# Minibinder variants against a bacterial DUF4760 domain-containing protein

The target was a DUF4760 domain-containing protein from bacteria.

Target sequence: MITYNIDLSTSFISLLGFCIAITQLYNLNKQFKISVENQRRDSLKIVLEIESQMASRKVEFDKIAREIKEYNLNKDISEEKVNILIEYFDTAKENYFNSIDRLCYCINKNYLDDRDWKVEYRNVLKDLVTNYEDDFNAATPYRNIKKINEKWQDE

Starting binder sequence: NHRMQEVKAEFERRLEARLARVRTNDEFEAAVVALLDEAAEGGPYRAFRMMRVLIRVALRRIEAVSSSLSPAEIERREEIIRRQFQRVVQAH

Predicted structure:
Amino acid sequence: MITYNIDLSTSFISLLGFCIAITQLYNLNKQFKISVENQRRDSLKIVLEIESQMASRKVEFDKIAREIKEYNLNKDISEEKVNILIEYFDTAKENYFNSIDRLCYCINKNYLDDRDWKVEYRNVLKDLVTNYEDDFNAATPYRNIKKINEKWQDE
Amino acid sequence: NHRMQEVKAEFERRLEARLARVRTNDEFEAAVVALLDEAAEGGPYRAFRMMRVLIRVALRRIEAVSSSLSPAEIERREEIIRRQFQRVVQAH
């Protein structure tokens, strides 16, 4: 009598517990899938932001480099104009180098796949370090560029 | 940055010393080319960064001795500066 009622109550509670557990597993699996999709979107957003910033800063750097090369076409040397051009060049260069260093940081931290970026950027980094030797000495602010360049040249 | 300021100061000192001995346009050109070529041994960008110092010092020296130069000699020295600027810029 009492034993019979206890056994039915235990079975019902076990069934409810099982149903709740199945529902929680389903919800956990669904939340896990959402989390994976969010990580993929965040990773793609980071790549697009880095590429956009590098492209924009490269355009500005190339623009000032062209202006400097064209300056002598006016046949007028002015210390003031040359100082302005060189300072603008140094600023655009630093902005561009910082954006590349950010990419190299992400590669160093395995946020981005080394192999995919190596195909496009191996020679870019080599040329930067070679042509701007003074910017890549032991005290360089661009430590990630230097590190990735050394890695890629040794491979 | 203190390292680059020291490099610029030494380049300026050596350029001033060389230009003080210059008497002819050929000597002016030789002094400018020699110092830029020495800077270029540290890379083409170093020579480019020294152009700022070179233009300032060379133009001041031309002005300082302008009373002993003809207009044609002044123009020739200014042309030398323009050609060296173009050479250094094209090399980078």

All complexes were modeled, and all binding outcomes were predicted from them rather than measured.

## 1. Y45->E

Binder Y45, in helix 3, lay against target F89, K93 and Y132 and hydrogen-bonded to D90 and K93. The Y45->E variant ranked lower than the starting design, which remained the incumbent. The model could not place it reliably on the target, so its contacts were unknown. Glutamate probably made a poor substitute for a ring beside two aromatic residues.

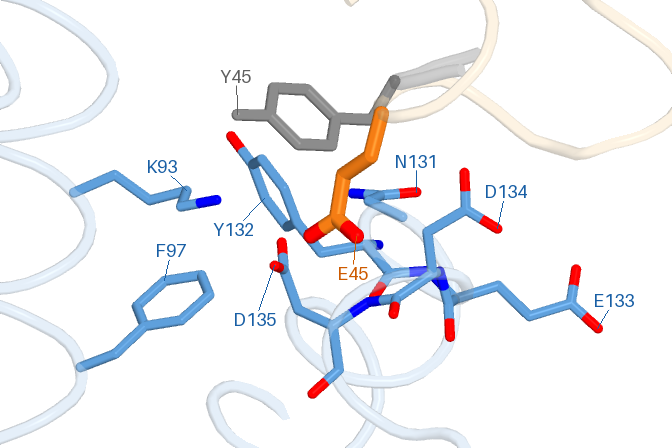
Y45->E overlaid on the starting pose near target K93, Y132 and D134, with the old side chain gray, the new one orange and target residues blue. These views use one predicted model apiece and draw its polar contacts as dashes; the description keeps to bonds found in a majority of the models.

## 2. R3->H

In binder helix 1, R3 had no consistent contact with the target. R3->H produced a large predicted gain, and the variant became the incumbent. H3 rested against target D134 and hydrogen-bonded to it, suggesting that the compact ring fitted there better than a long, flexible arginine. Elsewhere, binder R49 formed a salt bridge with target D90, while binder I55 and R82 reached target I77 and N74, respectively.

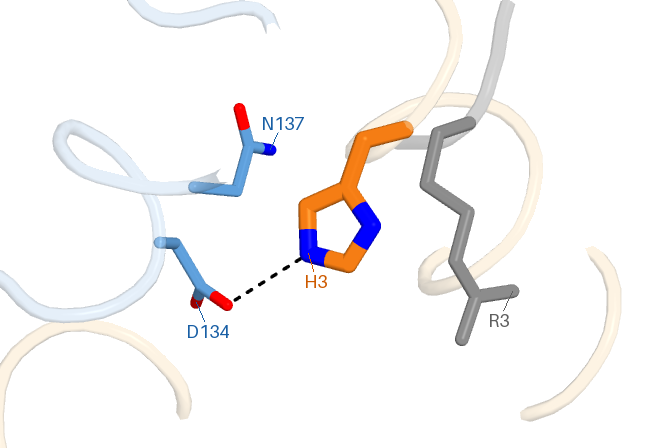
R3->H beside target D134 and N137.

## 3. Q86->Y

Binder Q86, in helix 4, hydrogen-bonded to the backbone of target Y71. Predicted affinity was lower after Q86->Y, and the incumbent stayed. The tyrosine found no stable partner, and neighboring binder F85 lost its contact with target Y71. The rigid ring probably could not present a hydrogen-bond donor where the glutamine amide had.

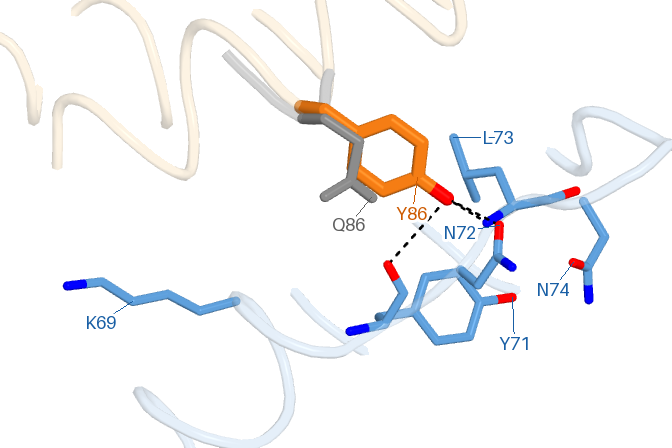
Q86->Y with target K69, Y71 and N72.

## 4. Y45->N

In the incumbent, binder Y45 sat against target F89 and Y132. The Y45->N variant ranked far worse and was dropped. N45 touched only target Y132. Binder L59 and E78 also lost target I77, and binder R82 lost target N74, although binder R52 gained target I86. Together with the glutamate result, this suggested that a small polar group could not replace a ring spanning both target aromatics.

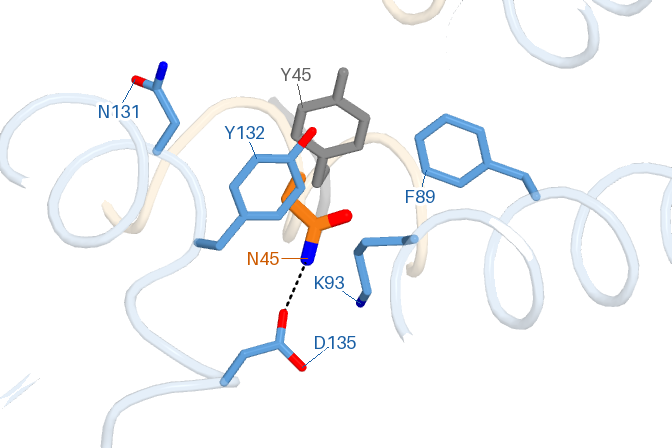
Y45->N among target F89, K93 and Y132.

## 5. R52->P

Binder R52, in helix 3, touched target N83 and hydrogen-bonded to it. With R52->P the design ranked higher, and the mutation was carried forward. P52 nestled among target E79, V82, N83 and I86, while binder R82 lost contact with target N74. Proline usually strains a helix, but here the close fit of its small nonpolar ring apparently outweighed both that cost and the lost hydrogen bond.

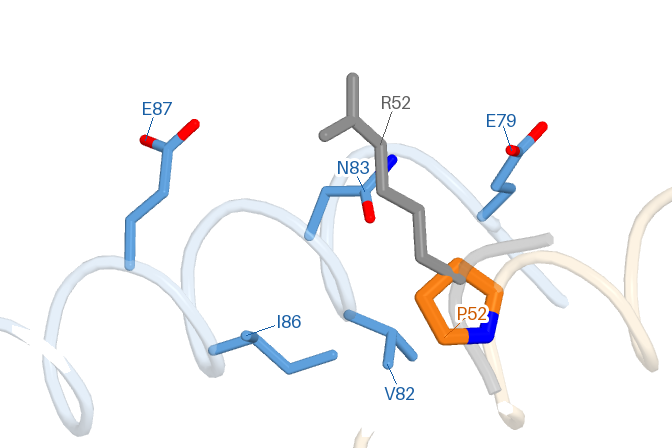
R52->P facing target E79, V82, N83 and I86.

## 6. F48->V and V89->Y

Binder F48, in helix 3, contacted target I68, I86 and F89, and binder V89, in helix 4, met target I68 and K69. Combining F48->V with V89->Y caused a large predicted loss, and neither was kept. V48 only grazed target I86, and binder Y89 retained target I68 alone. Among other shifts, binder Y45 lost its hold on target K93. Valine probably left the hydrophobic patch underfilled, though the pairing did not separate the two effects.

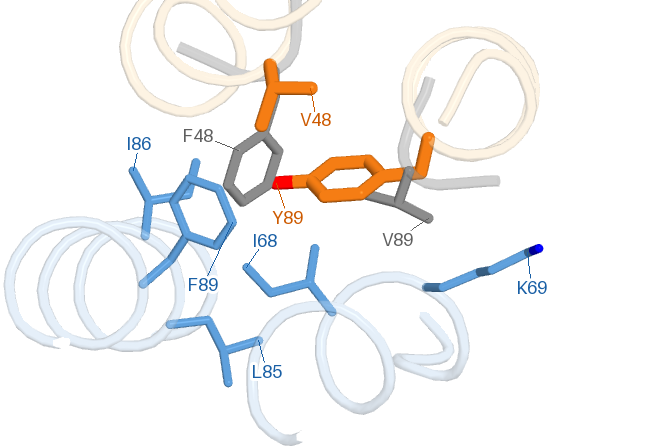
F48->V and V89->Y with target I68, K69, I86 and F89.

## 7. G42->R and H92->L

Binder G42, in helix 2, made marginal contact with target E133, and the binder's terminal H92 lay against target F89. The variant carrying G42->R and H92->L was more likely to bind, by the model, and became the incumbent. R42 formed a salt bridge with target E133, while L92 kept target F89 and made a backbone hydrogen bond to target K69. Binder Y45 and Q90 gained packing against target D90 and K69, respectively, and binder R49 no longer sat near the like charge of target K93. Better charge pairing and nonpolar packing may both have contributed, but neither mutation could be credited alone.

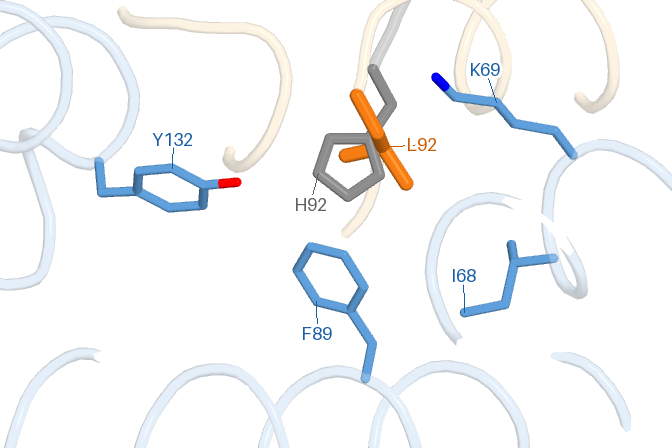
H92->L near target I68, K69 and F89.

## 8. G43->N and P52->L

Binder G43, in a loop, brushed target N131, while binder P52 fitted against target E79, V82, N83 and I86. Predicted affinity was much lower with G43->N and P52->L, so the incumbent stood. N43 made only glancing contacts. L52 kept target E79 and N83 but lost the nonpolar V82 and I86, and binder R49 again approached the positive charge of target K93. Leucine may have been too bulky, or the loop may have needed glycine's flexibility.

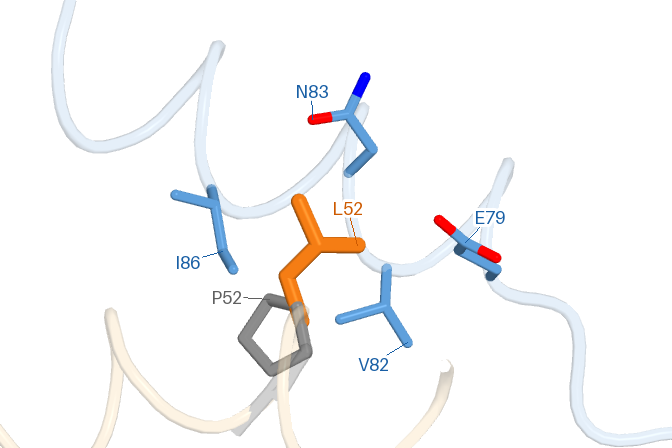
P52->L opposite target E79, V82, N83 and I86.

## 9. R42->K

Binder R42 formed a salt bridge with target E133. R42->K left the ranking about the same and was not adopted. The lysine only skimmed target T130, N131 and E133. Losing the bridge at no evident cost suggested that it contributed little, although a positive charge near this acidic stretch might still have been useful.

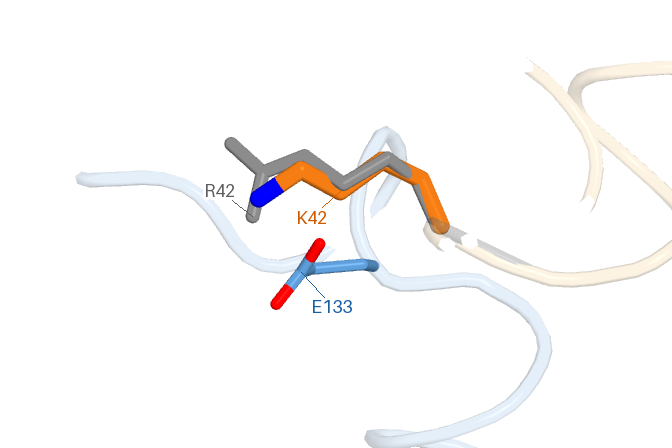
R42->K beside target E133.

## 10. M4->K

In binder helix 1, M4 rested on target D134. M4->K brought no clear predicted gain or loss, and methionine was retained. K4 kept that contact and added a salt bridge to target D135, but it also came close to target K93, and binder R49 lost target I86. The new attraction and repulsion may have roughly canceled.

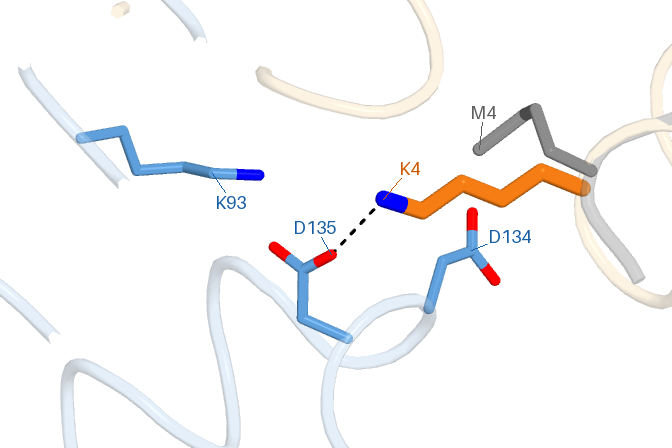
M4->K with target K93, D134 and D135.

## 11. E78->R and R82->L

Binder E78 and R82, both in helix 4, touched target I77, and R82 also reached target L73. The variant with E78->R and R82->L ranked about level with the incumbent and did not replace it. Both new residues preserved those contacts and L82 added target N74, while binder F85 lost target Y71. This largely nonpolar contact with the target loop seemed to depend little on charge.

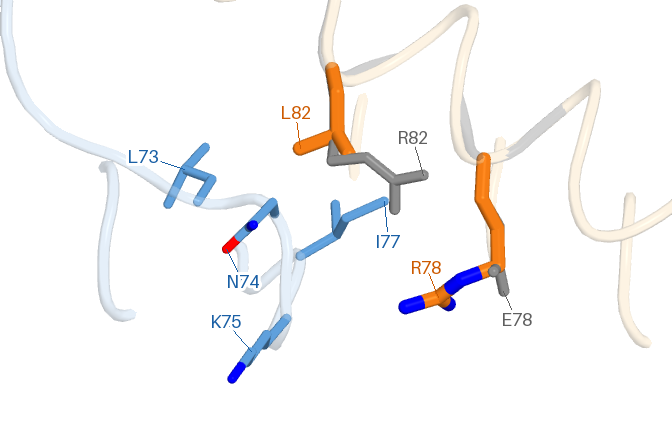
E78->R and R82->L along target L73, N74, K75 and I77.

## 12. P44->T

Binder P44, at the start of helix 3, scarcely reached target N131. Predicted affinity was essentially unchanged by P44->T, and proline stayed. The backbones of binder T44 and Y45 both hydrogen-bonded to the backbone of target N131. These bonds may only have replaced bonds to water, but the contacts alone did not explain the lack of benefit.

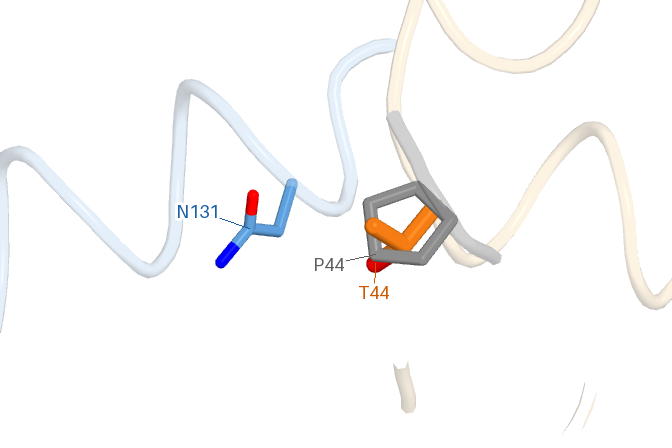
P44->T next to target N131.

## 13. R46->M

Binder R46, in helix 3, made a salt bridge with target D134. R46->M ranked worse and was discarded. Methionine still touched D134 but could not pair with its charge. Binder R42 switched its bridge from target E133 to D134, and binder H3 and M4 lost their packing on that aspartate. R46 therefore appeared to organize several contacts around D134, and a new contact between binder F48 and target L85 did not compensate.

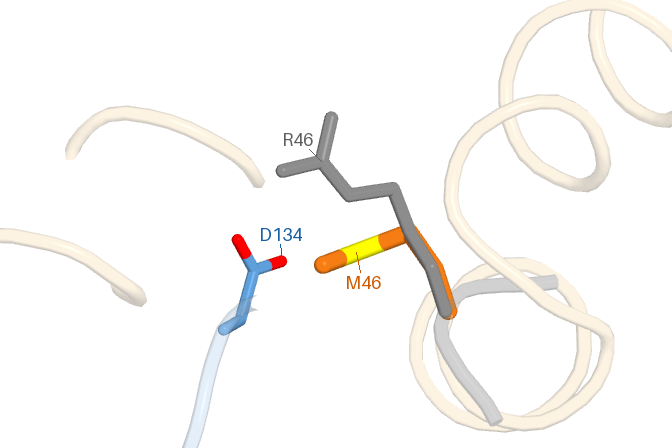
R46->M facing target D134.

## 14. P44->L and F85->L

Binder P44 lightly touched target N131, and binder F85, in helix 4, lay against target Y71, L73 and V82. Together, P44->L and F85->L made the design less likely to bind, by the model, and the incumbent was retained. L44 gained packing and a backbone hydrogen bond with target N131. Binder L85 kept only a faint contact with target L73, which binder R82 no longer reached. Since threonine had been tolerated at position 44, the missing aromatic ring was the likelier cause, though it was not tested alone.

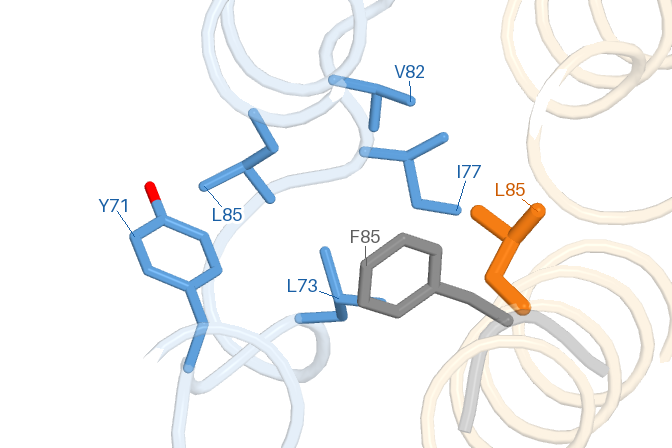
F85->L among target Y71, L73, I77 and V82.

## 15. E6->A and E41->R

Neither binder E6, in helix 1, nor binder E41, in helix 2, had a persistent target contact. The ranking held about steady with E6->A and E41->R, and neither was carried forward. The new side chains also stayed clear of the target, which probably explained why the shift toward positive charge mattered so little.

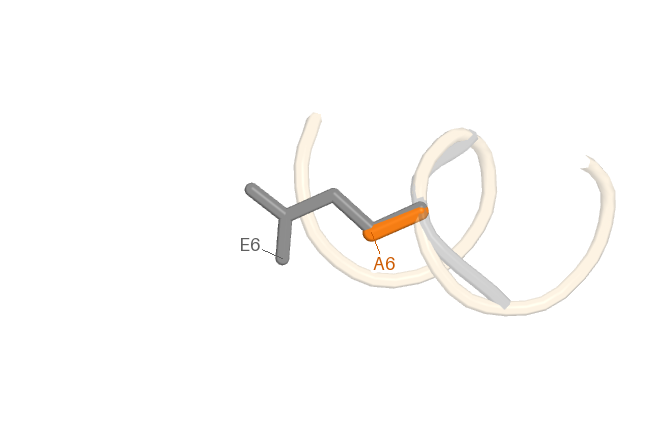
E6->A, with no target residue near enough to be shown.

## 16. R82->V

Binder R82 lay along target L73 and I77. R82->V made no appreciable difference to predicted affinity, leaving the incumbent in place. Valine kept both contacts and added target N74, as leucine had. The position apparently needed only some hydrocarbon surface, which either a branched side chain or the stem of arginine could supply.

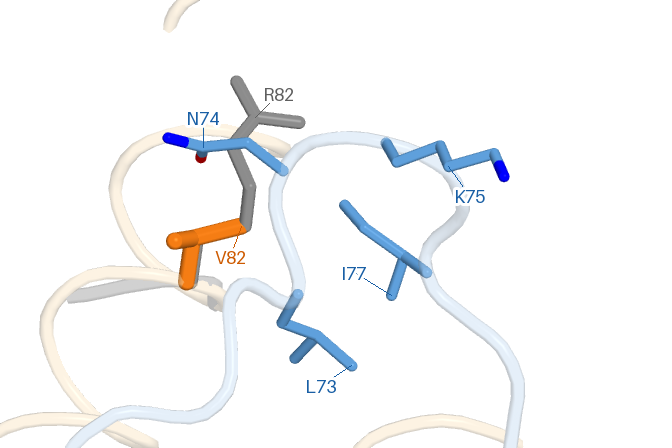
R82->V beside target L73, N74 and I77.

## 17. F48->A

Binder F48 occupied the patch formed by target I68, I86 and F89. A predicted loss followed F48->A, and phenylalanine was kept. Alanine retained just a trace of contact with target I86. Binder P52 lost target E79, while binder R49 gained packing against target D90. This single mutation supported the inference from the valine-containing variant that a small side chain could not span the patch.

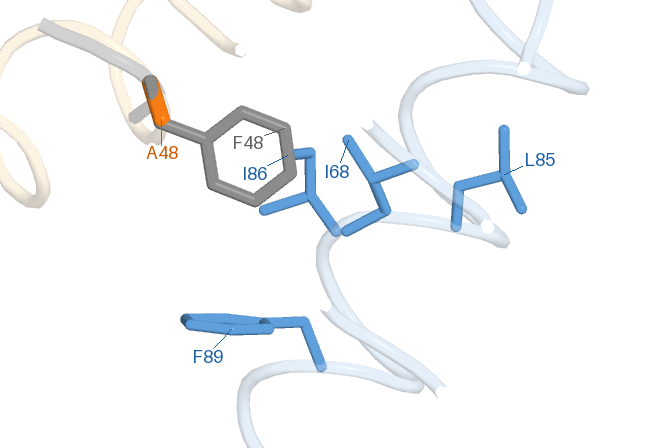
F48->A with target I68, L85, I86 and F89.

## 18. F85->Y

The ring of binder F85 contacted target Y71, L73 and V82. The F85->Y variant ranked about the same as the incumbent and was not adopted. Tyrosine preserved these contacts, and binder Q86 gained a hydrogen bond to target N72. The ring seemed to be the useful feature, with the hydroxyl merely tolerated.

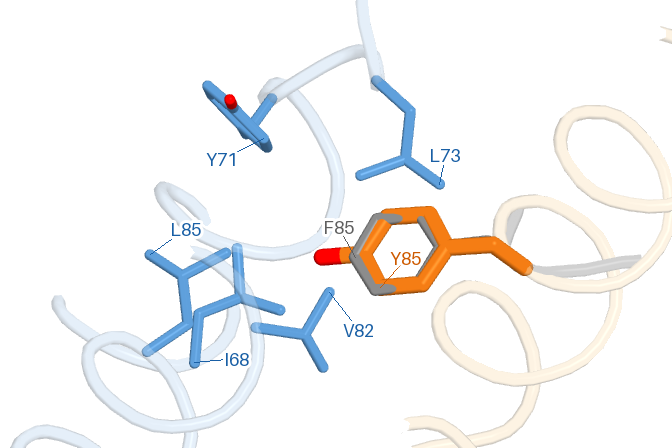
F85->Y against target Y71, L73 and V82.

## Best design and the preferences of the target

The best design was variant 7, which carried R3->H, G42->R, R52->P and H92->L. It ranked far higher than the starting design, and its interface was modeled with confidence.

Final binder sequence: NHHMQEVKAEFERRLEARLARVRTNDEFEAAVVALLDEAAERGPYRAFRMMPVLIRVALRRIEAVSSSLSPAEIERREEIIRRQFQRVVQAL

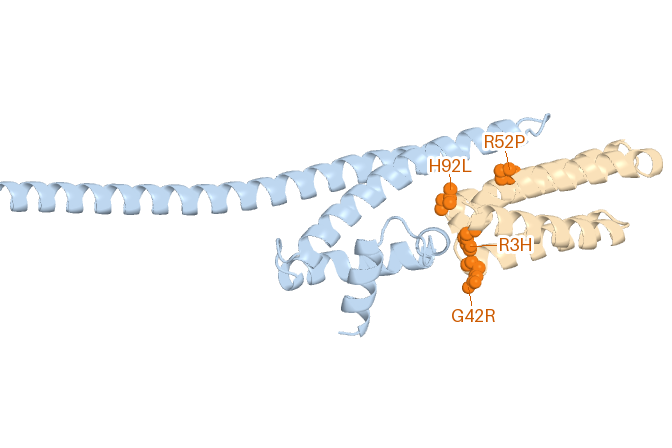
The whole final complex, with the target pale blue, the binder pale orange and side chains that differ from the start as orange spheres.

The predictions favored an aromatic core on the binder: Y45 against target F89 and Y132, F48 across target I68, I86 and F89, and phenylalanine or tyrosine at position 85 against target Y71, L73 and V82. Beside this core, compact proline at binder position 52 suited the target helix around V82 and I86. The preferred polar contacts joined binder H3 and positively charged R46 to target D134, and binder Q86 to the backbone of target Y71. Binder R42 and L92 were favored as a pair, with lysine serving about equally at position 42.

Binder positions 4, 44, 78 and 82 tolerated some substitutions, but extra contacts there brought no predicted gain. The predictions argued against shrinking the binder's core aromatics, removing the charge of R46, replacing Q86 with a bulky ring, or combining leucine at position 52 with the loss of G43.